Researcher: How does an antibody grip a surface that mixes lysines with acidic, polar and aromatic side chains? That is the problem at this site on Arabidopsis GNAT10, a chloroplast N-acetyltransferase.

Target: CASTESLTSLTQNNAAEIELKYLVSQHGWDVRRLNRDDEDEIRRVSLVQAEAFHIPLALFDDFFFMFFQAEVLSALLYKLKNSPPDRYACLVAEQTSETETLSSSSVVGVVDVTAQTESSVLRYFPGVEEYLYVSGLAVSKSQRRKKMASTLLKACDVLCYLWGFKLLALRAYEDDAAARNLYSNAGYSVVETDPLWTSTWIGRKRRVLMSKRFS

Starting Fv: VH: EVQLVESGGGLVQPGGSLRLSCAASGFTFSDYYIHWVRQAPGKGLEWVAYISSSGSYTYYADSVKGRFTISADTSKNTAYLQMNSLRAEDTAVYYCAREWEMPDAFDIWGQGTLVTVSS VL: DIQMTQSPSSLSASVGDRVTITCRASQSISSYLAWYQQKPGKAPKLLIYAASSLQSGVPSRFSGSRSGTDFTLTISSLQPEDFATYYCQQSYSTPYTFGQGTKVEIK

Co-folded model of the target and the binder:
Amino acid sequence: CASTESLTSLTQNNAAEIELKYLVSQHGWDVRRLNRDDEDEIRRVSLVQAEAFHIPLALFDDFFFMFFQAEVLSALLYKLKNSPPDRYACLVAEQTSETETLSSSSVVGVVDVTAQTESSVLRYFPGVEEYLYVSGLAVSKSQRRKKMASTLLKACDVLCYLWGFKLLALRAYEDDAAARNLYSNAGYSVVETDPLWTSTWIGRKRRVLMSKRFS
Amino acid sequence: EVQLVESGGGLVQPGGSLRLSCAASGFTFSDYYIHWVRQAPGKGLEWVAYISSSGSYTYYADSVKGRFTISADTSKNTAYLQMNSLRAEDTAVYYCAREWEMPDAFDIWGQGTLVTVSS
Amino acid sequence: DIQMTQSPSSLSASVGDRVTITCRASQSISSYLAWYQQKPGKAPKLLIYAASSLQSGVPSRFSGSRSGTDFTLTISSLQPEDFATYYCQQSYSTPYTFGQGTKVEIK
């Protein structure tokens, strides 16, 4: 019926959905899907991600950053090219402006959302066959804003609803209190199953699985 | 002590104007969003408007859009609500509220200032 | 706009009673819901954020829960200071909207 067709049109074509451009517009942030036909935007997204997750080296850091960014860009292009539009999205955040722009220079935050079936997650959720995994949440260092990350997470909720999933999942480093508080306030909970099996994590780099259920 | 104090309320005729102030103390004003919420006598709460921490983004309820303007002066730790073309239905206690660090709840409220619009 | 429907609009209860107030959203709002308490002549006070997280300084007899688009505030054992009006509020999308309020009165 009309509502189903309306929801379908919201999710089917990032590049052509001009009239349904923003998933969330709040707090001075507009969140939309990455424009896969805009090469400059794709490069900007890879830079935002690379800057957020790069571990600087003492020597030749600029050289290694260039290769790290190239790997991030390559992974992004692969996902954009090879994933169905209702099973993967790269969401981008930009400042709300009066002169509405799709310029790659306006992107200041990103997050990936991917449909997954990994047993490392599903074993905690009997009856759930697949979930949406939130990863690569990154905010440009030049634009540290308290509400940008939460607005990106609200857009993940919108996709979860539109794609018909019942579960969002992500991982946060155990010792990253700021990230864990961000996710907790957004409605994610540490998985309630027995945590006795944390031996697969390395020391200070241990991660916790967090999830958000719908319905 | 973390505190918001509203001022500027009073009696005004329909079509008149008032400017409300929300003075903040005890926290870094520029780190928070400031909201205005109003409550008509004997009625529930109605969200009115907010201004972003940078001052660059504002958003208004449809009932006040075009008539009310929210602004802030970070040097004075004060937010303002300019209310123009006031109507009888704008009669209410006006609260300012700080949106909590995880932008989804109002953790600090002022005590409110009464605006009465009547002839 | 997202409409928040509270029920009941009022209730009467005795000290020690378990009180439950419901709030239904007109669409999915995930866990972006807060509960406020307001006493006459006073500003609202935050009780619960993120549907179920207890605000610092709020007694543990208050709790919040979510089932789909239905949200519940529970007071496990009503105290004299809990007679007030309670509001839910969604913060999922602008404009933020409140429920119409629930007045909890002495029986």

Modeller: All structures and binding outcomes here are computed predictions, not assay results. Numbering is sequential along each chain. Binder residues are marked heavy or light; the others are the target's.

Researcher: Briefly: heavy Ser30→Asp/Met102→Leu, in CDR-H1 and CDR-H3, and binding?

Modeller: The starting design has no reliable pose, so its contacts are unknown. There is essentially no predicted effect, and the pose stays uncertain.

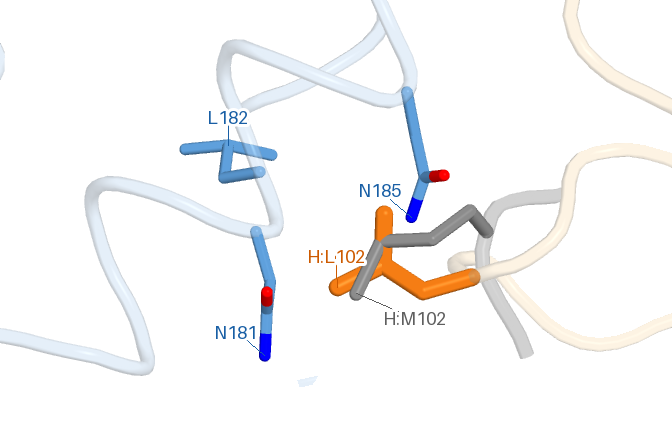
Heavy Met102→Leu with target Asn181, Leu182 and Asn185, showing the old side chain gray, the new orange and the target blue. The close-ups each come from a single predicted structure, whose polar contacts are dashed; the text counts only contacts that most of the models share.

Researcher: What happens if we go with heavy Met102→Leu and, in CDR-L2, light Ala50→Tyr?

Modeller: Nothing really; predicted binding stays just as poor, with no trustworthy contacts.

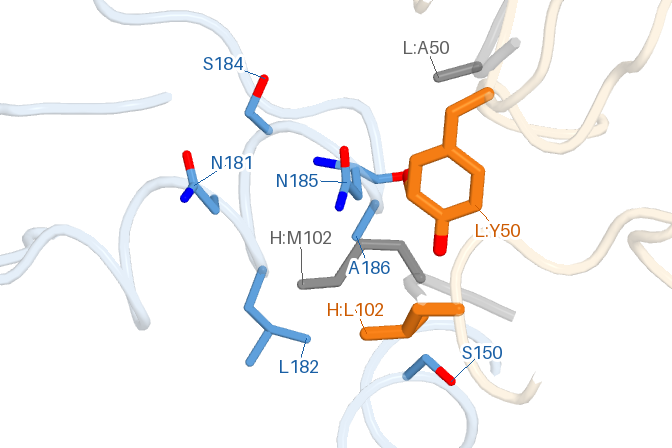
Light Ala50→Tyr and heavy Met102→Leu with target Ser150, Leu182 and Asn185.

Researcher: What verdict would you give heavy Met102→Leu with light Ser30→Asp, in CDR-L1?

Modeller: Neutral; modelled binding is flat and the pose unresolved. The start remains the parent sequence.

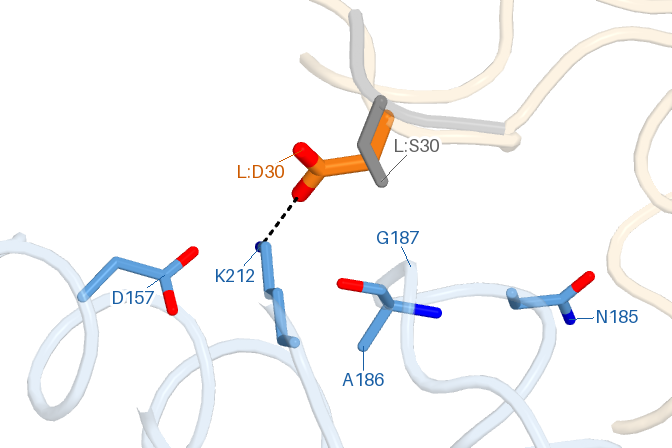
Light Ser30→Asp with target Asp157 and Lys212, the old binder overlaid on the new pose.

Researcher: Does heavy Met102→Leu with light Tyr96→Trp, in CDR-L3, hold on as well as before?

Modeller: Yes, it is predicted to hold better, and becomes the parent sequence. A pose emerges, with heavy Leu102 against Lys146 and Leu182, and light Trp96 against Gln26 and His27. The leucine brought no gain with earlier partners, so the larger ring may tip the balance, alone or with it.

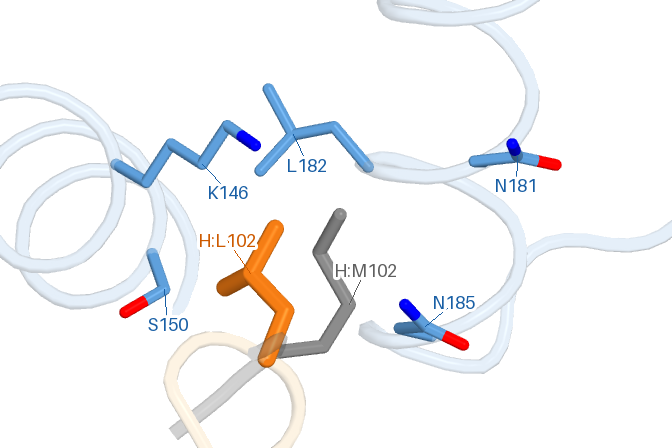
Heavy Met102→Leu with target Lys146, Ser150 and Leu182.

Researcher: Briefly: light Ser91→Tyr/Ser93→Asp/Trp96→Tyr and binding?

Modeller: Light Ser91 hydrogen-bonds to Lys154 through its backbone, light Ser93 grazes Gln26, and light Trp96 meets Gln26 and His27. The mutations greatly impair predicted binding. No dependable pose survives to show which is responsible.

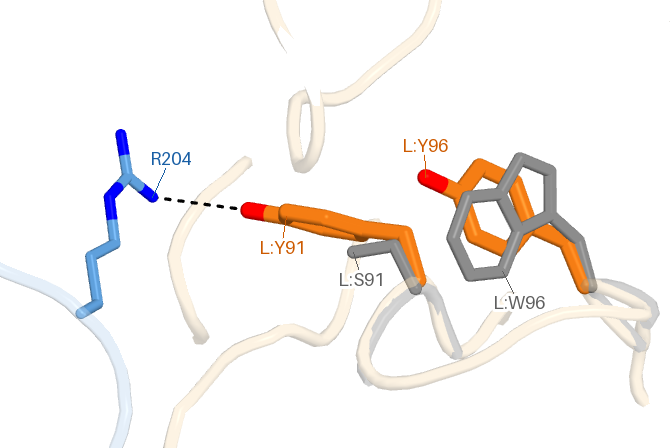
Light Ser91→Tyr/Trp96→Tyr with target Arg204, the old binder overlaid on the new pose.

Researcher: What happens with heavy Glu99→Leu and light Ser30→Arg/Ser91→Tyr/Thr94→Ser?

Modeller: Heavy Glu99 salt-bridges Lys147 and hydrogen-bonds to His27. Light Ser30 bonds to Asp157 and Lys212, light Ser91 to Lys154, and light Thr94 brushes Gln26. Predicted binding gets far weaker, and the pose is lost. Removing an acid and adding arginine near lysines may be electrostatically costly.

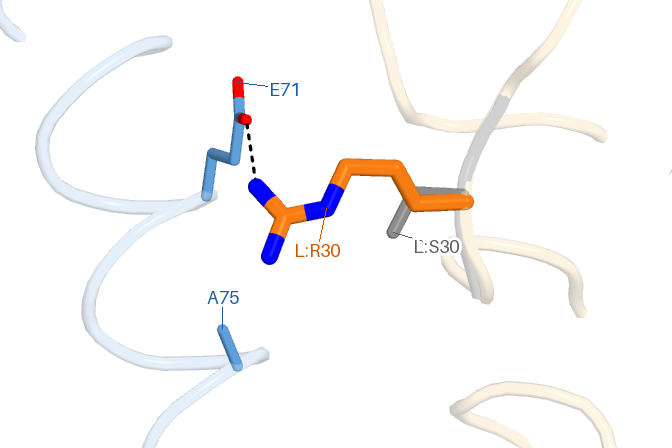
Light Ser30→Arg with target Glu71 and Ala75, the old binder overlaid on the new pose.

Researcher: Your verdict on heavy Tyr33→Ser/Tyr50→Thr/Leu102→Glu?

Modeller: Both tyrosines, in CDR-H1 and CDR-H2, rest against His27 and bond to its backbone; the leucine meets Lys146 and Leu182. Very unfavourable; computed binding falls sharply. The pose becomes uncertain, plausibly because two rings and a hydrophobic contact go together.

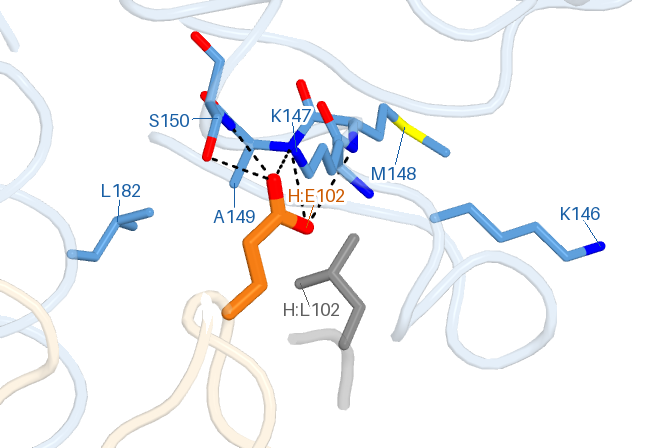
Heavy Leu102→Glu with target Lys146 and Leu182, the old binder overlaid on the new pose.

Researcher: Does heavy Tyr59→Ser/Glu101→Asp with light Tyr92→Trp/Trp96→Tyr still hold on as well?

Modeller: Heavy Tyr59 has no lasting contact, while heavy Glu101 touches Lys146 and bonds through its backbone to Lys147. Light Tyr92's backbone bonds to Gln26, and light Trp96 meets Gln26 and His27. This variant is predicted to hold far better, and becomes the parent sequence.

Light Trp92 spreads over Lys154, Asp157, Val158 and Tyr161, adding a backbone bond to Lys154. Light Tyr96 hydrogen-bonds to Gln26 and His27, so tryptophan is not essential there, and heavy Asp101 bonds to Lys147's backbone. An indole covering the helix probably helps, though no mutation is isolated.

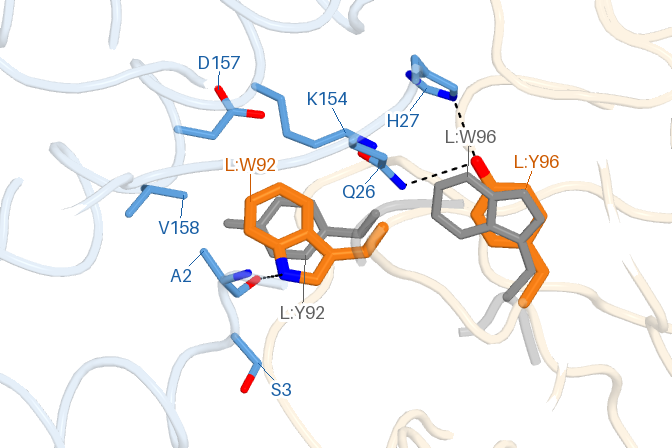
Light Tyr92→Trp/Trp96→Tyr with target Gln26, His27, Lys154 and Val158.

Researcher: Briefly: heavy Ser59→Asn/Asp104→Glu with light Ala34→Asn?

Modeller: Only heavy Asp104 has steady contacts, salt bridges to Lys147 and Lys154. The mutations improve predicted binding and carry forward. Heavy Glu104 keeps just the Lys154 bridge, and bonds around His27 rearrange. These contacts don't explain the gain.

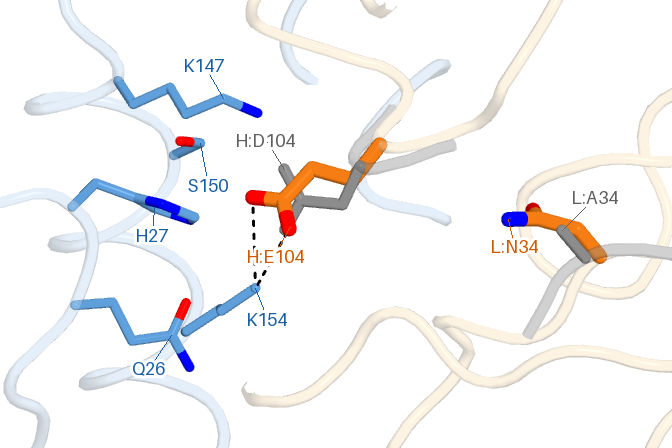
Heavy Asp104→Glu and light Ala34→Asn with target Lys147 and Lys154.

Researcher: What happens with heavy Ser52→Asp/Asn59→Tyr and light Asn34→Ala?

Modeller: None of the old residues consistently touches the target. Predicted binding gets slightly weaker, so the parent sequence stays. The replacements make no steady contact either, suggesting an indirect effect.

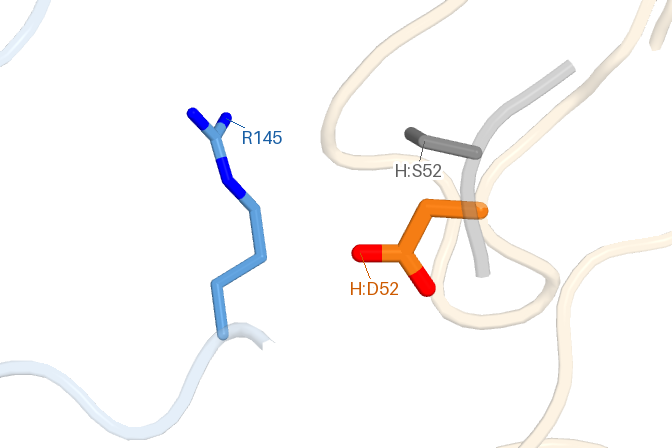
Heavy Ser52→Asp with target Arg145.

Researcher: What verdict for heavy Asn59→Asp with light Ser31→Asp?

Modeller: Heavy Asn59 has no regular partner; light Ser31 hydrogen-bonds to Lys212 and Ala186's backbone. Unfavourable; modelled binding goes down. Light Asp31 only skims Gly187 and Lys212. The lost bonds may outweigh a new salt bridge from heavy Asp31 to Arg145.

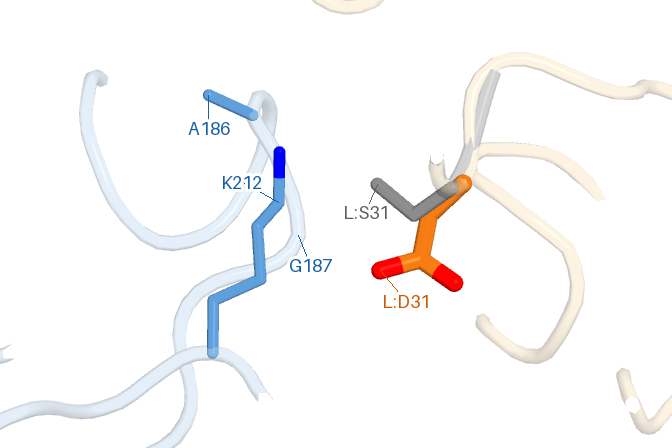
Light Ser31→Asp with target Ala186, Gly187 and Lys212.

Researcher: Does heavy Asp101→Gln with light Ser93→Leu hold on as well?

Modeller: Heavy Asp101 bonds to Lys147 and Ser150, and light Ser93 grazes Gln26. No, the predicted hold is far weaker. Heavy Gln101 loses Ser150 and reaches the backbones of Arg144 and Arg145, while light Leu93 leans on Gln26. Heavy Leu102 loses its backbone bond to Asn185, so a shifted CDR-H3 may be the cost.

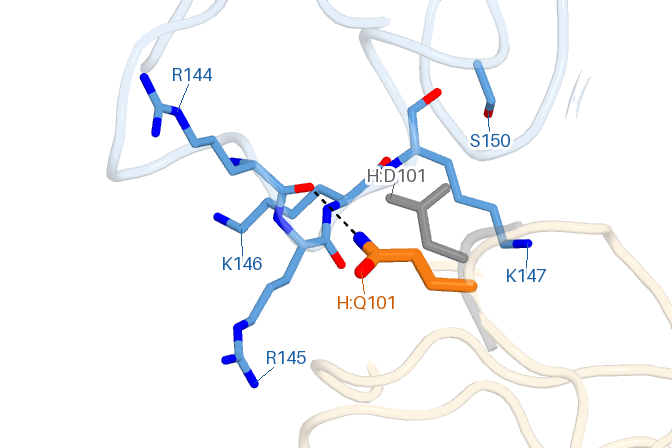
Heavy Asp101→Gln with target Arg144, Arg145, Lys147 and Ser150.

Researcher: Briefly: heavy Pro103→Tyr and binding?

Modeller: The proline lies against Asn185. The mutation impairs predicted binding. Tyrosine keeps that contact and adds a backbone bond to Lys147, while heavy Asp101 and Leu102 leave Ser150. The ring may be too bulky for this loop, but the contacts don't settle it.

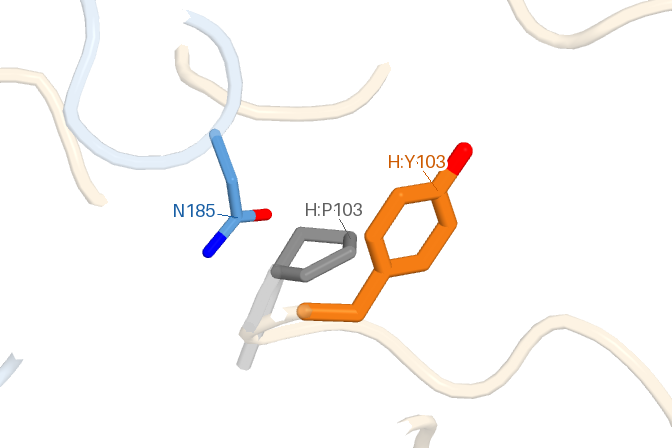
Heavy Pro103→Tyr with target Asn185.

Researcher: What happens with heavy Pro103→Ser/Glu104→Gln and light Ser28→Met?

Modeller: Heavy Pro103 meets Asn185, heavy Glu104 salt-bridges Lys154, and light Ser28 touches Tyr161. Predicted binding improves slightly, giving a new parent sequence. Light Met28 spans Tyr161 and Phe214, and heavy Gln104 hydrogen-bonds to Lys154. Heavy Ser103 makes the same contacts as the tyrosine, with the same Ser150 losses, so those alone hardly explain the previous drop. Serine's small size or methionine's reach may help.

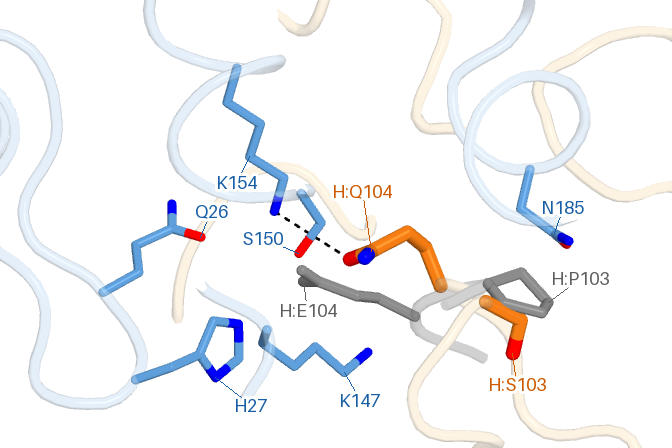
Heavy Pro103→Ser/Glu104→Gln with target Lys147, Lys154 and Asn185.

Researcher: Your verdict on heavy Tyr33→Gln with light Ser93→Gln?

Modeller: Heavy Tyr33 bonds to His27 and rests against it and Lys147; light Ser93 brushes Gln26. Strongly unfavourable; computed binding drops steeply. Heavy Gln33 keeps His27 but loses Lys147, light Gln93 finds no steady partner, and heavy Tyr50 loses its His27 bond. An amide probably cannot replace the ring's packing, though either mutation could contribute.

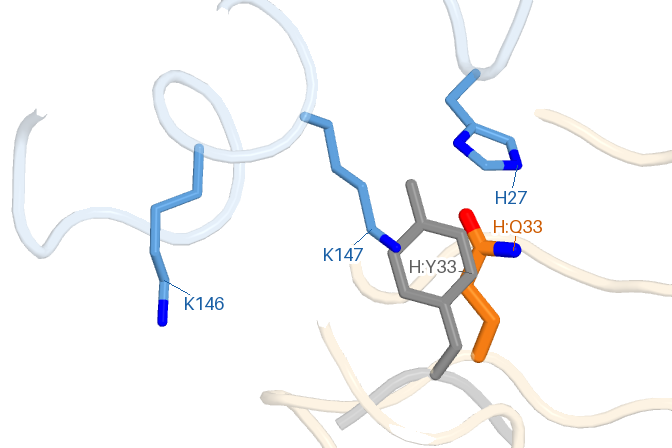
Heavy Tyr33→Gln with target His27, Lys146 and Lys147.

Researcher: Does light Met28→Phe/Trp92→Asp still hold on as well?

Modeller: Light Met28 touches Tyr161 and Phe214; light Trp92 covers Lys154, Asp157 and Val158. No, it is expected to hold far less well. Light Phe28 keeps both partners and adds Asp157, but light Asp92 retains only the backbone bonds. Uncovering the helix and putting an acid near Asp157 seem the likelier causes.

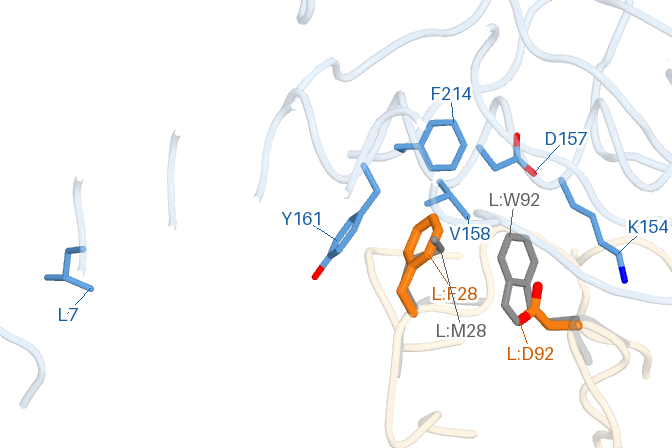
Light Met28→Phe/Trp92→Asp with target Lys154, Asp157, Val158, Tyr161 and Phe214.

Researcher: Which design is best overall?

Modeller: The one carrying heavy Tyr59→Asn/Glu101→Asp/Met102→Leu/Pro103→Ser/Asp104→Gln and light Ser28→Met/Ala34→Asn/Tyr92→Trp. It is predicted to bind far better than the start, with a confidently modelled interface.

Final Fv: VH: EVQLVESGGGLVQPGGSLRLSCAASGFTFSDYYIHWVRQAPGKGLEWVAYISSSGSYTNYADSVKGRFTISADTSKNTAYLQMNSLRAEDTAVYYCAREWDLSQAFDIWGQGTLVTVSS VL: DIQMTQSPSSLSASVGDRVTITCRASQMISSYLNWYQQKPGKAPKLLIYAASSLQSGVPSRFSGSRSGTDFTLTISSLQPEDFATYYCQQSWSTPYTFGQGTKVEIK

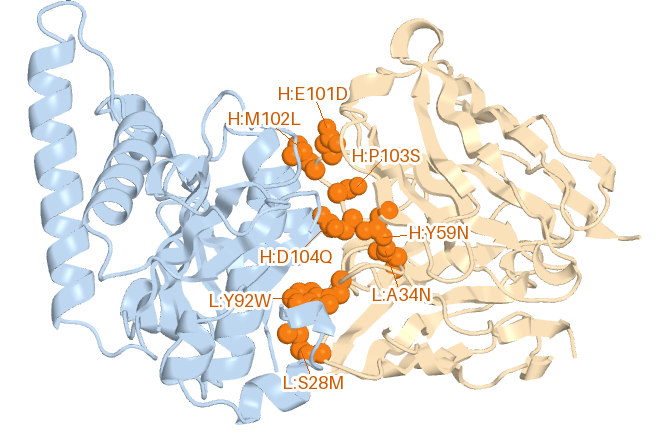
The final complex, target pale blue and binder pale orange, with side chains that differ from the start as orange spheres.

Researcher: So what does this target want from a binder?

Modeller: The predictions favour aromatic packing surrounded by hydrogen bonds, though most evidence comes from grouped mutations. Tryptophan at light 92 covers the Lys154 helix, tyrosines at heavy 33, 50 and 57 gather around His27, and methionine at light 28 reaches Tyr161 and Phe214. Small hydroxyls at light 30 and 31 bond to Lys212.

In CDR-H3, they favour an acid at heavy 99 for Lys147, short aspartate at 101, hydrophobic leucine at 102, a compact residue at 103, and glutamate or glutamine at 104 for Lys154.

They argue against replacing the rings at heavy 33, heavy 50 or light 92 with smaller polar groups, adding bulk at heavy 103 or light 91, and introducing acids merely because lysines are nearby, as at light 31 or heavy 102.